The target is a DUF4432 domain-containing protein from an unclassified Paenibacillus.

Target sequence: MVEVAPIVLRSHSLEVIVRKPGTNYNGTRFDWTGWVSSITLHNRHTFCTDESLTPGEGTGGSGLCNEFGIFQPIGYEEALPGGQFPKLGVGLLTRPDEASYKFSRPYMVEPFFIETKADESKVTFTVHAHPCNGYAAKLVKTLSVKDNLLSIAYELINLGEKTIVTHEYCHNFVAIDGNPLGPDYRLKLPMTPTSEPSSPLDFKDGDMTWAYTPEQPFYSGLSGPFPPGLQWELTHKSGVGMRESVDFSPGFIALWGNAHVISPEVFMEIAALSGQTIRWIRQFDFFEHHMEGRTGR

Starting minibinder sequence: LELDENGRAEREYQHEDFEVRFVIEKRDDEVTVTQTNLDTGNAKAKTVSIDDLREALANGNLGVFGPLPGPFILLLMKIVEES

Predicted complex (target, then binder):
């Protein structure tokens, strides 16, 4: 068995492990580039976990990984059975029959050509365009670490004739130091909290929390638009936390989770005309604060 | 994706751990988008005027509907263009 060494990005504060494209994941749901499998702050605190703790369950998600096309990829309905459609960040997939797209279904894949250039604190992935049914896109994704920040910069170039209409979101499989969800977590979102408690979700001083560890998966959404900047902040009673800021106005924020994991998902809406370049940035800030149990103001 | 003779279009998609049905209905100067969770039967609907839709598309602000499948976004664009 040959295991491929991952890409390691380092700053004074952070160690970020990034998977090499086409390694350790052979699915077609998630973008093969920029997959962060591990984040360690101060050689002590961890933030990433798996979609499922049971081997073989789920869709193989872990850490910070992203997806283009939440309901279906561009070009799926336009492909005849046996024809191909593009999955951004992955490749040309084959539509096997008339059935609707399902992200859990195995599709035959012709991988995109992906160039990787890395140094100690930065990695750039270039996904080269492969023409398909009037679609052709070049995707450049750059991950960089500095101090306690991880930045992900995207550049999507529409080299095709058809407009690219889709979404991109990062499915953030997060757990602070492996702690299960529960009353020790606080999640701040950009919405005005509702004062109707529902188990396990609750609101306290404008923050979302959990009255007890969830017993089953949950999903909820917040309709935008939201202003650019800080979108969510997750903290644990230990004072360890992380937050995401963006330079775009998200149209939607989803919250998915289970007993062991929380995933705040910030949606980038994409409409790229032929010849257009779309650029956006996500920043993740990881921190440790001394908490003395005081939140009362 | 196209409106039928009654001004309606419908598709079903997988979303996370459940299936969802999207429906667009155009009536007069309004468009209603309905999302139904097929596992629970719960539905959400949002109606906007075509003028408000045109403004939302111009500003890139379709978030009022939540995330929409690409074919539905393209249909909304077409509805605005033809109005």
């Amino acid at each position: 068995m040959v295991e491929v060494a991952p890409i390691v990005l380092r700053s004074h504060s952070l160690e970020v492990i990034v998977r090499k494209p086409g390694t350790n994941y052979n699915g077609t749901r998630f973008d093969w580039t920029g997959w962060v499998s591990s984040i360690t702050l101060h050689n002590r605190h961890t933030f990433c976990t798996d979609e499922s703790l049971t081997p073989g369950e789920g869709t193989g998600g872990s850490g910070l990984c992203n997806e283009f096309g939440i309901f279906q990829p561009i070009g799926y309905e336009e492909a005849l059975p046996g024809g191909q459609f593009p999955k951004l960040g992955v490749g040309l997939l084959t539509r096997p029959d008339e059935a609707s797209y399902k992200f859990s279904r195995p599709y035959m894949v012709e991988p995109f050509f992906i160039e990787t250039k890395a140094d100690e604190s930065k990695v750039t992935f270039t996904v080269h365009a492969h023409p398909c049914n009037g679609y052709a896109a070049k995707l450049v994704k750059t991950l960089s670490v500095k101090d306690n920040l991880l930045s992900i910069a995207y550049e999507l170039i529409n080299l095709g004739e058809k407009t690219i209409v889709t979404h991109e979101y990062c499915h953030n499989f997060v757990a602070i130091d492996g702690n299960p969800l529960g009353p020790d977590y606080r999640l701040k979102l950009p919405m005005t909290p509702t004062s109707e408690p529902s188990s396990p979700l609750d609101f306290k001083d404008g923050d979302m929390t959990w009255a007890y560890t969830p017993e089953q998966p949950f999903y909820s959404g917040l309709s935008g638009p939201f202003p650019p900047g800080l979108q969510w902040e997750l903290t644990h009673k230990s004072g360890v936390g992380m937050r995401e800021s963006v330079d775009f106005s998200p149209g939607f924020i989803a919250l998915w989770g289970n007993a062991h994991v929380i995933s705040p998902e910030v949606f980038m809406e994409i409409a790229a005309l032929s010849g257009q370049t779309i650029r956006w940035i996500r920043q993740f800030d990881f921190f440790e604060h001394h908490m003395e149990g005081r939140t009362g103001r | 994706l196209e409106l039928d003779e009654n001004g309606r279009a419908e598709r079903e998609y997988q979303h996370e751990d459940f299936e969802v049905r999207f429906v667009i209905e155009k009536r007069d100067d309004e468009v209603t988008v309905t999302q139904t969770n097929l596992d629970t039967g719960n539905a959400k609907a949002k109606t906007v005027s075509i003028d408000d839709l045109r403004e939302a598309l111009a500003n890139g602000n379709l978030g009022v509907f939540g995330p929409l499948p690409g074919p539905f976004i393209l249909l909304l664009m077409k509805i605005v263009e033809e109005s």

All structures and outcomes here come from computation, and none has been measured in an experiment.

## Candidate 1: Arg11Glu + Pro69Tyr

What happens with a reversed charge on the binder's first strand and a bigger ring in a loop? Arg11 forms a salt bridge with target Glu77, and Pro69 rests against target Phe71.

Result: The candidate is predicted to bind far more weakly. It cannot be placed reliably on the target, so its contacts are unknown. Glu11 may repel target Glu77, and tyrosine may not fit the proline's space.

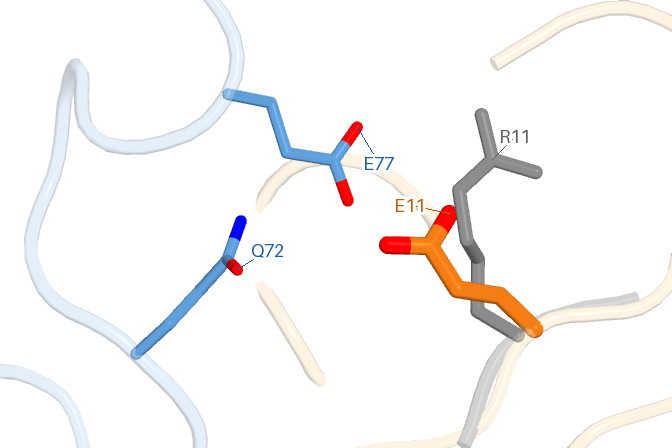
Arg11Glu, overlaid on the earlier pose near target Gln72 and Glu77, with the old side chain gray, the new one orange and target residues blue. Throughout, dashed lines are the polar contacts of just the one model drawn; the text follows the consensus of the predictions, so the two can differ.

## Candidate 2: Gln14Glu + Val20Asn

Do the binder's strands suit an added charge and an added amide? Gln14 touches target Lys102 and Phe103, hydrogen bonding to the latter's backbone. On the second strand, Val20 leans on target Phe71.

Result: This pair is predicted to boost binding, and it becomes the current lead. Glu14 trades its Phe103 contacts for a salt bridge with Lys102, while Asn20 only grazes Phe71. Binder Asn61 also gains a hydrogen bond to the backbone of target Pro250. The charge pairing is a plausible cause, though neither substitution is tested alone.

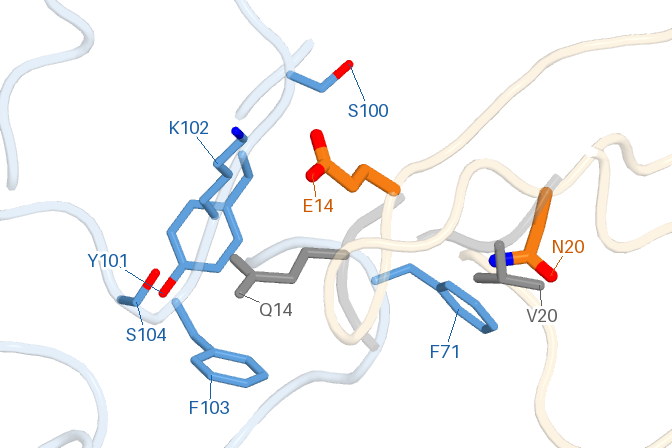
Gln14Glu + Val20Asn beside target Phe71 and Ser100 through Ser104.

## Candidate 3: Gln35Leu + Pro69Val

How do two branched hydrophobic residues fare around target Phe71? Gln35, on the binder's third strand, just brushes that ring, whereas Pro69 sits against it.

Result: By the model, this candidate is much less likely to bind, and no dependable pose emerges. Both replacements of Pro69 now accompany large setbacks, suggesting that its rigid ring shapes the loop, although each comes with another substitution.

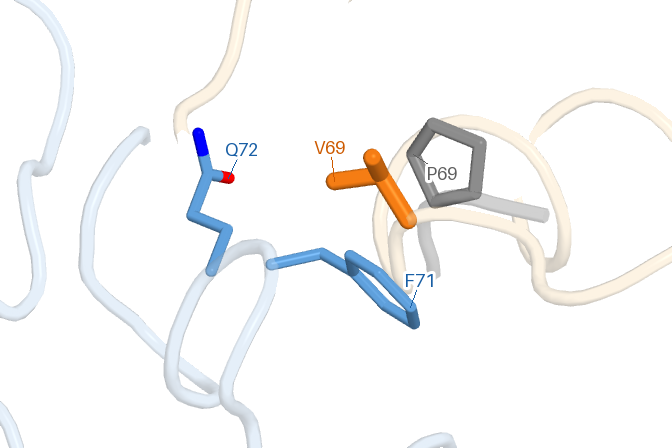
Pro69Val near target Phe71 and Gln72.

## Candidate 4: Gly66Ser + Leu68Arg

What about binder loop positions with only glancing contacts? Gly66 skims target Ser223, and Leu68 lightly touches target Phe71 and His167.

Result: The change is computed to be highly unfavorable, leaving the binder's placement uncertain. The sparse original contacts do not explain this. The loop may need glycine's unusual backbone angles, or arginine may bring charge into nonpolar surroundings.

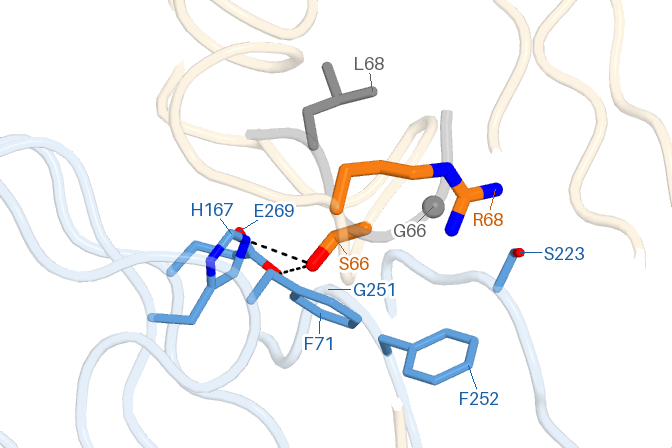
Gly66Ser + Leu68Arg among target Phe71, His167, Ser223 and Phe252.

## Candidate 5: Asn61Phe + Pro67Asn

Can the loop exchange polar and nonpolar character at two sites? Binder Asn61 lies against target Pro225 and hydrogen bonds to Ser249 and the backbone of Ser249 and Pro250. Binder Pro67 nestles among target Ile70, His167 and Phe252.

Result: The candidate is far inferior by the score. Phe61 keeps the Pro225 contact without the hydrogen bonds, and binder Gly63 loses its backbone bond to target Gly224. Asn67 hydrogen bonds to target His167 and touches Phe71, Phe252 and Phe267. Lost bonds and an amide among aromatic rings probably outweigh the contacts gained elsewhere.

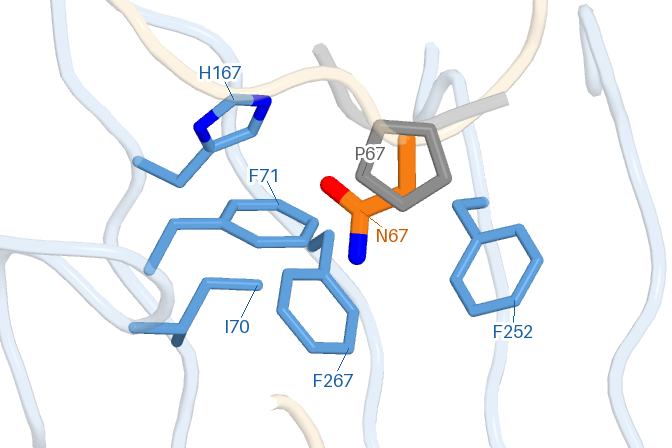
Pro67Asn with target Ile70, Phe71, His167, Phe252 and Phe267.

## Candidate 6: Arg11Leu + Gly63Ser

What follows from removing a charge and giving a loop glycine a side chain? Binder Arg11 pairs with target Glu77, while the backbone of binder Gly63 hydrogen bonds to target Gly224 and Glu269.

Result: These substitutions are predicted to diminish binding. Leu11 touches Glu77 but cannot form a salt bridge. Ser63 meets target Gly251 and bonds to Glu269, but not to Gly224. The binder shifts, and its Tyr13 loses contacts with target Gln72 and Glu77. New bonds to target Ser100 and Phe103 apparently fail to compensate.

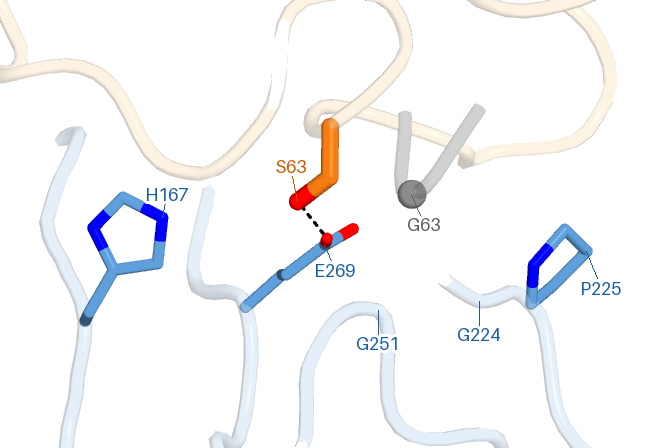
Gly63Ser near target Gly224, Pro225, Gly251 and Glu269.

## Candidate 7: Asn61Asp + Gly63Pro

How does the loop respond to an acid and a stiffer backbone? Binder Asn61 hydrogen bonds to target Ser249 and Pro250, and binder Gly63 to target Gly224 and Glu269.

Result: The design is predicted to bind more weakly. Neither new residue holds a consistent target contact, and binder Leu62 swaps its backbone bond to Glu269 for simple packing. Missing hydrogen bond donors are a likely reason, since aspartate lacks asparagine's amide and proline has no backbone NH.

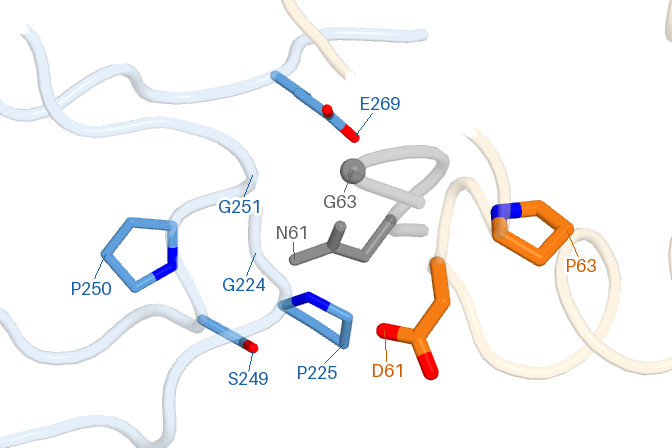
Asn61Asp + Gly63Pro opposite target Gly224, Pro225, Ser249, Pro250 and Glu269.

## Candidate 8: Arg11Asn + Phe22Trp

What do a shorter polar residue and a larger aromatic do on the binder's strands? Arg11 reaches target Glu77, and Phe22, on the second strand, meets target Phe71.

Result: The pair is computed to be strongly unfavorable, with no trustworthy pose to inspect. Asparagine cannot preserve the salt bridge, and tryptophan may crowd Phe71.

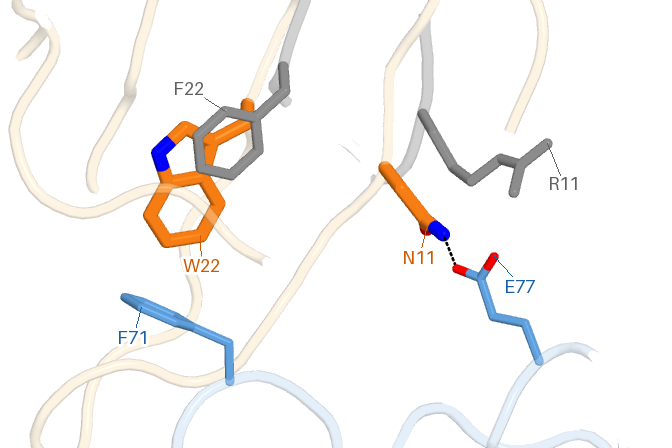
Arg11Asn + Phe22Trp with target Phe71 and Glu77.

## Candidate 9: Leu68Ile + Leu74Glu

What if one binder leucine changes shape and another becomes an acid? Leu68 grazes target Phe71 and His167, while Leu74, on the second helix, presses against target Val165.

Result: This candidate is much less likely to bind, by the model. Both new residues keep the old contacts, but binder Asn61 loses its bonds to the target backbone at Ser249 and Pro250. A charge against nonpolar Val165 is probably costly, and isoleucine's branching may disturb the loop.

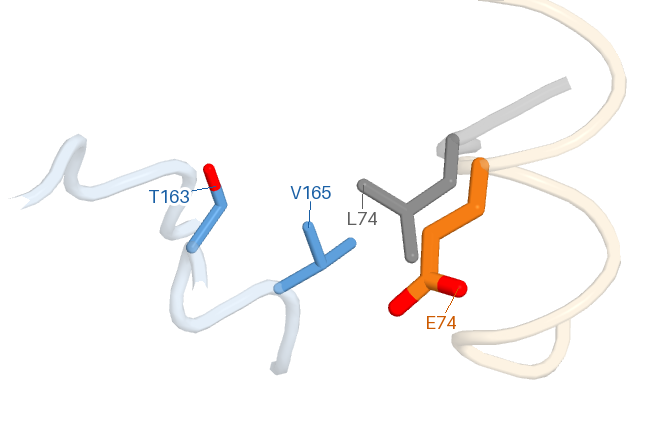
Leu74Glu beside target Thr163 and Val165.

## Candidate 10: Glu16Ser + Asn20Val

Does it matter if a loop acid becomes serine and position 20 returns to valine? In the current lead, Glu16 contacts target Phe103, and Asn20 hardly reaches target Phe71.

Result: Predicted binding is essentially unchanged, so the current lead stays. Ser16 settles against target Tyr219, and Val20 again packs against Phe71. Binder Glu14 gains bonds to the target backbone, while binder Tyr13 and Asn61 lose hydrogen bonds. The gains and losses may cancel.

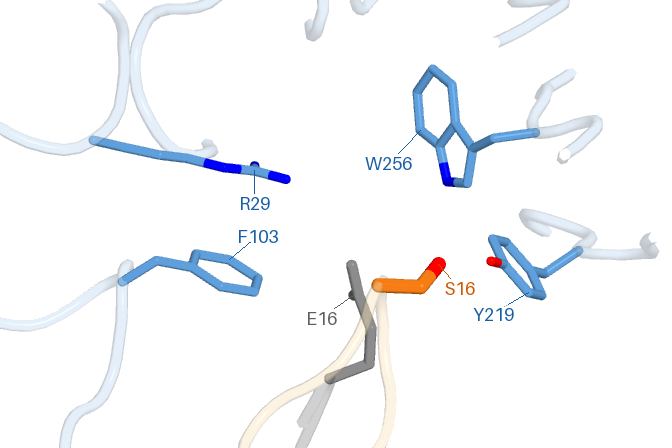
Glu16Ser near target Arg29, Phe103, Tyr219 and Trp256.

## Candidate 11: Glu14Leu + Val64Asn

How does a less polar strand combine with a more polar loop? Binder Glu14 forms a salt bridge with target Lys102, and binder Val64 skims target Gly224 and Pro225.

Result: By the score, the candidate is inferior. Leu14 still lies along Lys102 without pairing with its charge. Asn64 remains peripheral, but binder Gly63 loses its bond to target Glu269. Either loss could account for the decline.

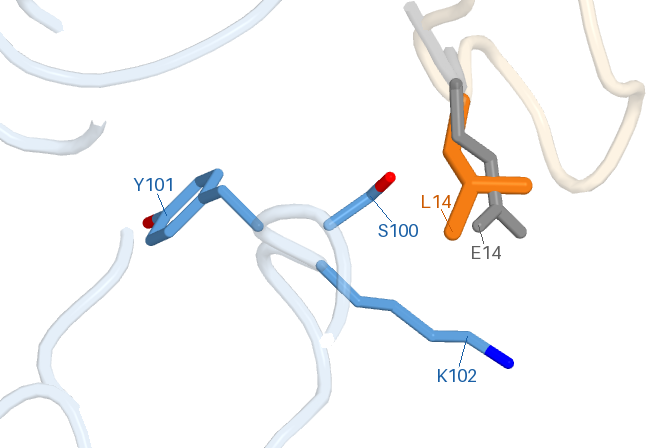
Glu14Leu alongside target Ser100, Tyr101 and Lys102.

## Candidate 12: His15Leu + Pro67Leu

What do two leucines do at the target's aromatic patch? His15, on the binder's first strand, touches target Ile70, Phe71 and Phe103. Binder Pro67 contacts target Ile70, His167 and Phe252.

Result: This design is predicted to bind more tightly and becomes the current lead. Leu15 retains Ile70 and Phe71, while Leu67 keeps all the proline's partners and adds target Phe71 and Phe267. Binder Arg11 also packs against target Glu77. Leucine plausibly fills the hydrophobic patch better, though the credit belongs to the pair.

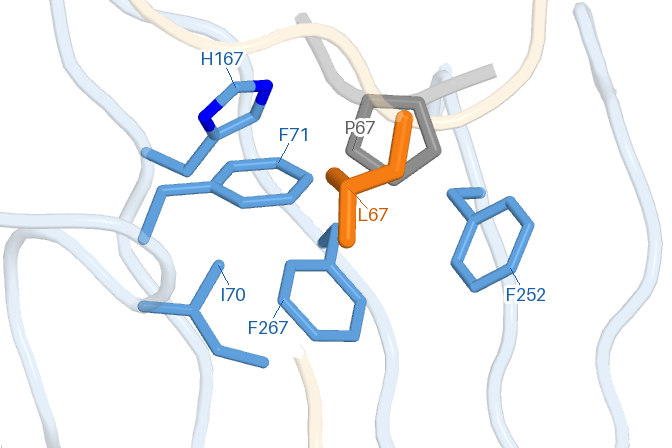
Pro67Leu with target Ile70, Phe71, His167, Phe252 and Phe267.

## Candidate 13: Tyr13Ser + Asn61Trp

What if the binder's first strand gives up an aromatic and its loop acquires one? Tyr13 rests on target Phe71 and Gln72 and hydrogen bonds to Glu77. Asn61 touches target Pro225 and bonds to Ser249 and Pro250.

Result: The combination is predicted to diminish binding sharply. Ser13 scarcely reaches Phe71. Trp61 lies against target Gly224 and Pro225 without asparagine's hydrogen bonds, and binder Gly63 loses its bond to Gly224. Two anchoring points seem to be weakened at once.

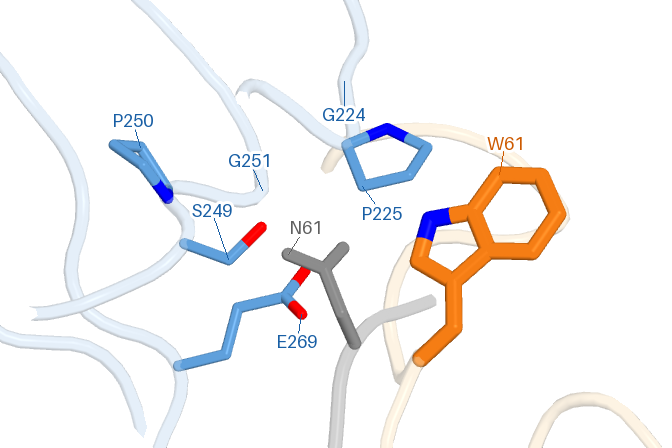
Asn61Trp near target Gly224, Pro225, Ser249 and Pro250.

## Candidate 14: Leu67Val + Leu74Arg

How do a shorter loop side chain and a positive charge on the helix fare? Binder Leu67 touches target Ile70, Phe71, His167, Phe252 and Phe267, and binder Leu74 contacts target Val165.

Result: The candidate is far inferior by the score. Val67 no longer reaches Ile70. Arg74 stays against Val165 and hydrogen bonds to target Tyr135 and the Thr163 backbone. Elsewhere, binder Asn61 loses hydrogen bonds, and binder Glu16 gains some but approaches the like charge of target Glu265. The added polar contacts apparently cannot offset these costs.

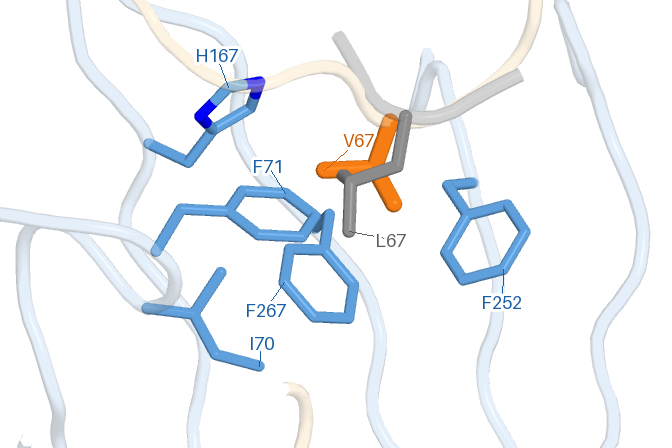
Leu67Val with target Ile70, Phe71, His167, Phe252 and Phe267.

## What the target wants

The best design is candidate 12, which carries Gln14Glu + His15Leu + Val20Asn + Pro67Leu and is predicted to bind far more tightly than the start.

Final sequence: LELDENGRAEREYELEDFENRFVIEKRDDEVTVTQTNLDTGNAKAKTVSIDDLREALANGNLGVFGLLPGPFILLLMKIVEES

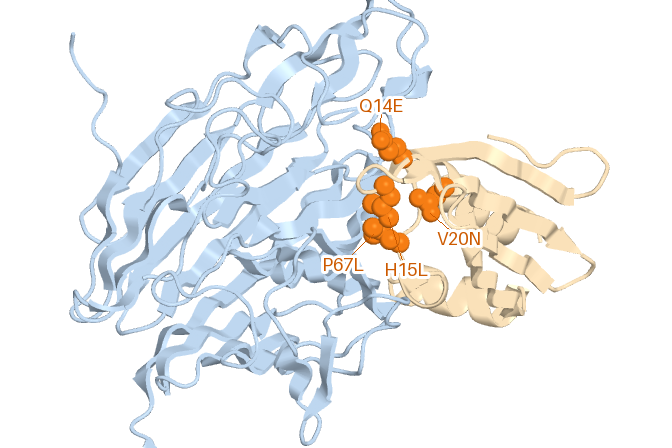
The final complex, with the target pale blue, the binder pale orange and side chains that differ from the start as orange spheres.

Because substitutions come in pairs, preferences at single positions are inferences. The predictions favor a hydrophobic center, with binder Tyr13, Leu15, Phe22, Leu67 and Pro69 surrounding target Phe71 and Leu67 extending to target Phe252 and Phe267. Nonpolar Ile73 and Leu74 on the binder's helix cover target Val165.

Around that center, they favor complementary charges: binder Arg11 for target Glu77, and binder Glu14 for target Lys102. They also favor the binder loop's hydrogen bonds, from the Asn61 amide to target Ser249 and Pro250, and from the Gly63 backbone to target Gly224 and Glu269. Binder positions 16 and 20 look more tolerant, although Glu16 ends up paired with target Arg29.

By these predictions, the things to avoid in the binder are removing the charge at 11 or 14, shrinking Tyr13, replacing Asn61, Pro69 or the glycines at 63 and 66, making 67 smaller or polar, and putting a charge at 68 or 74.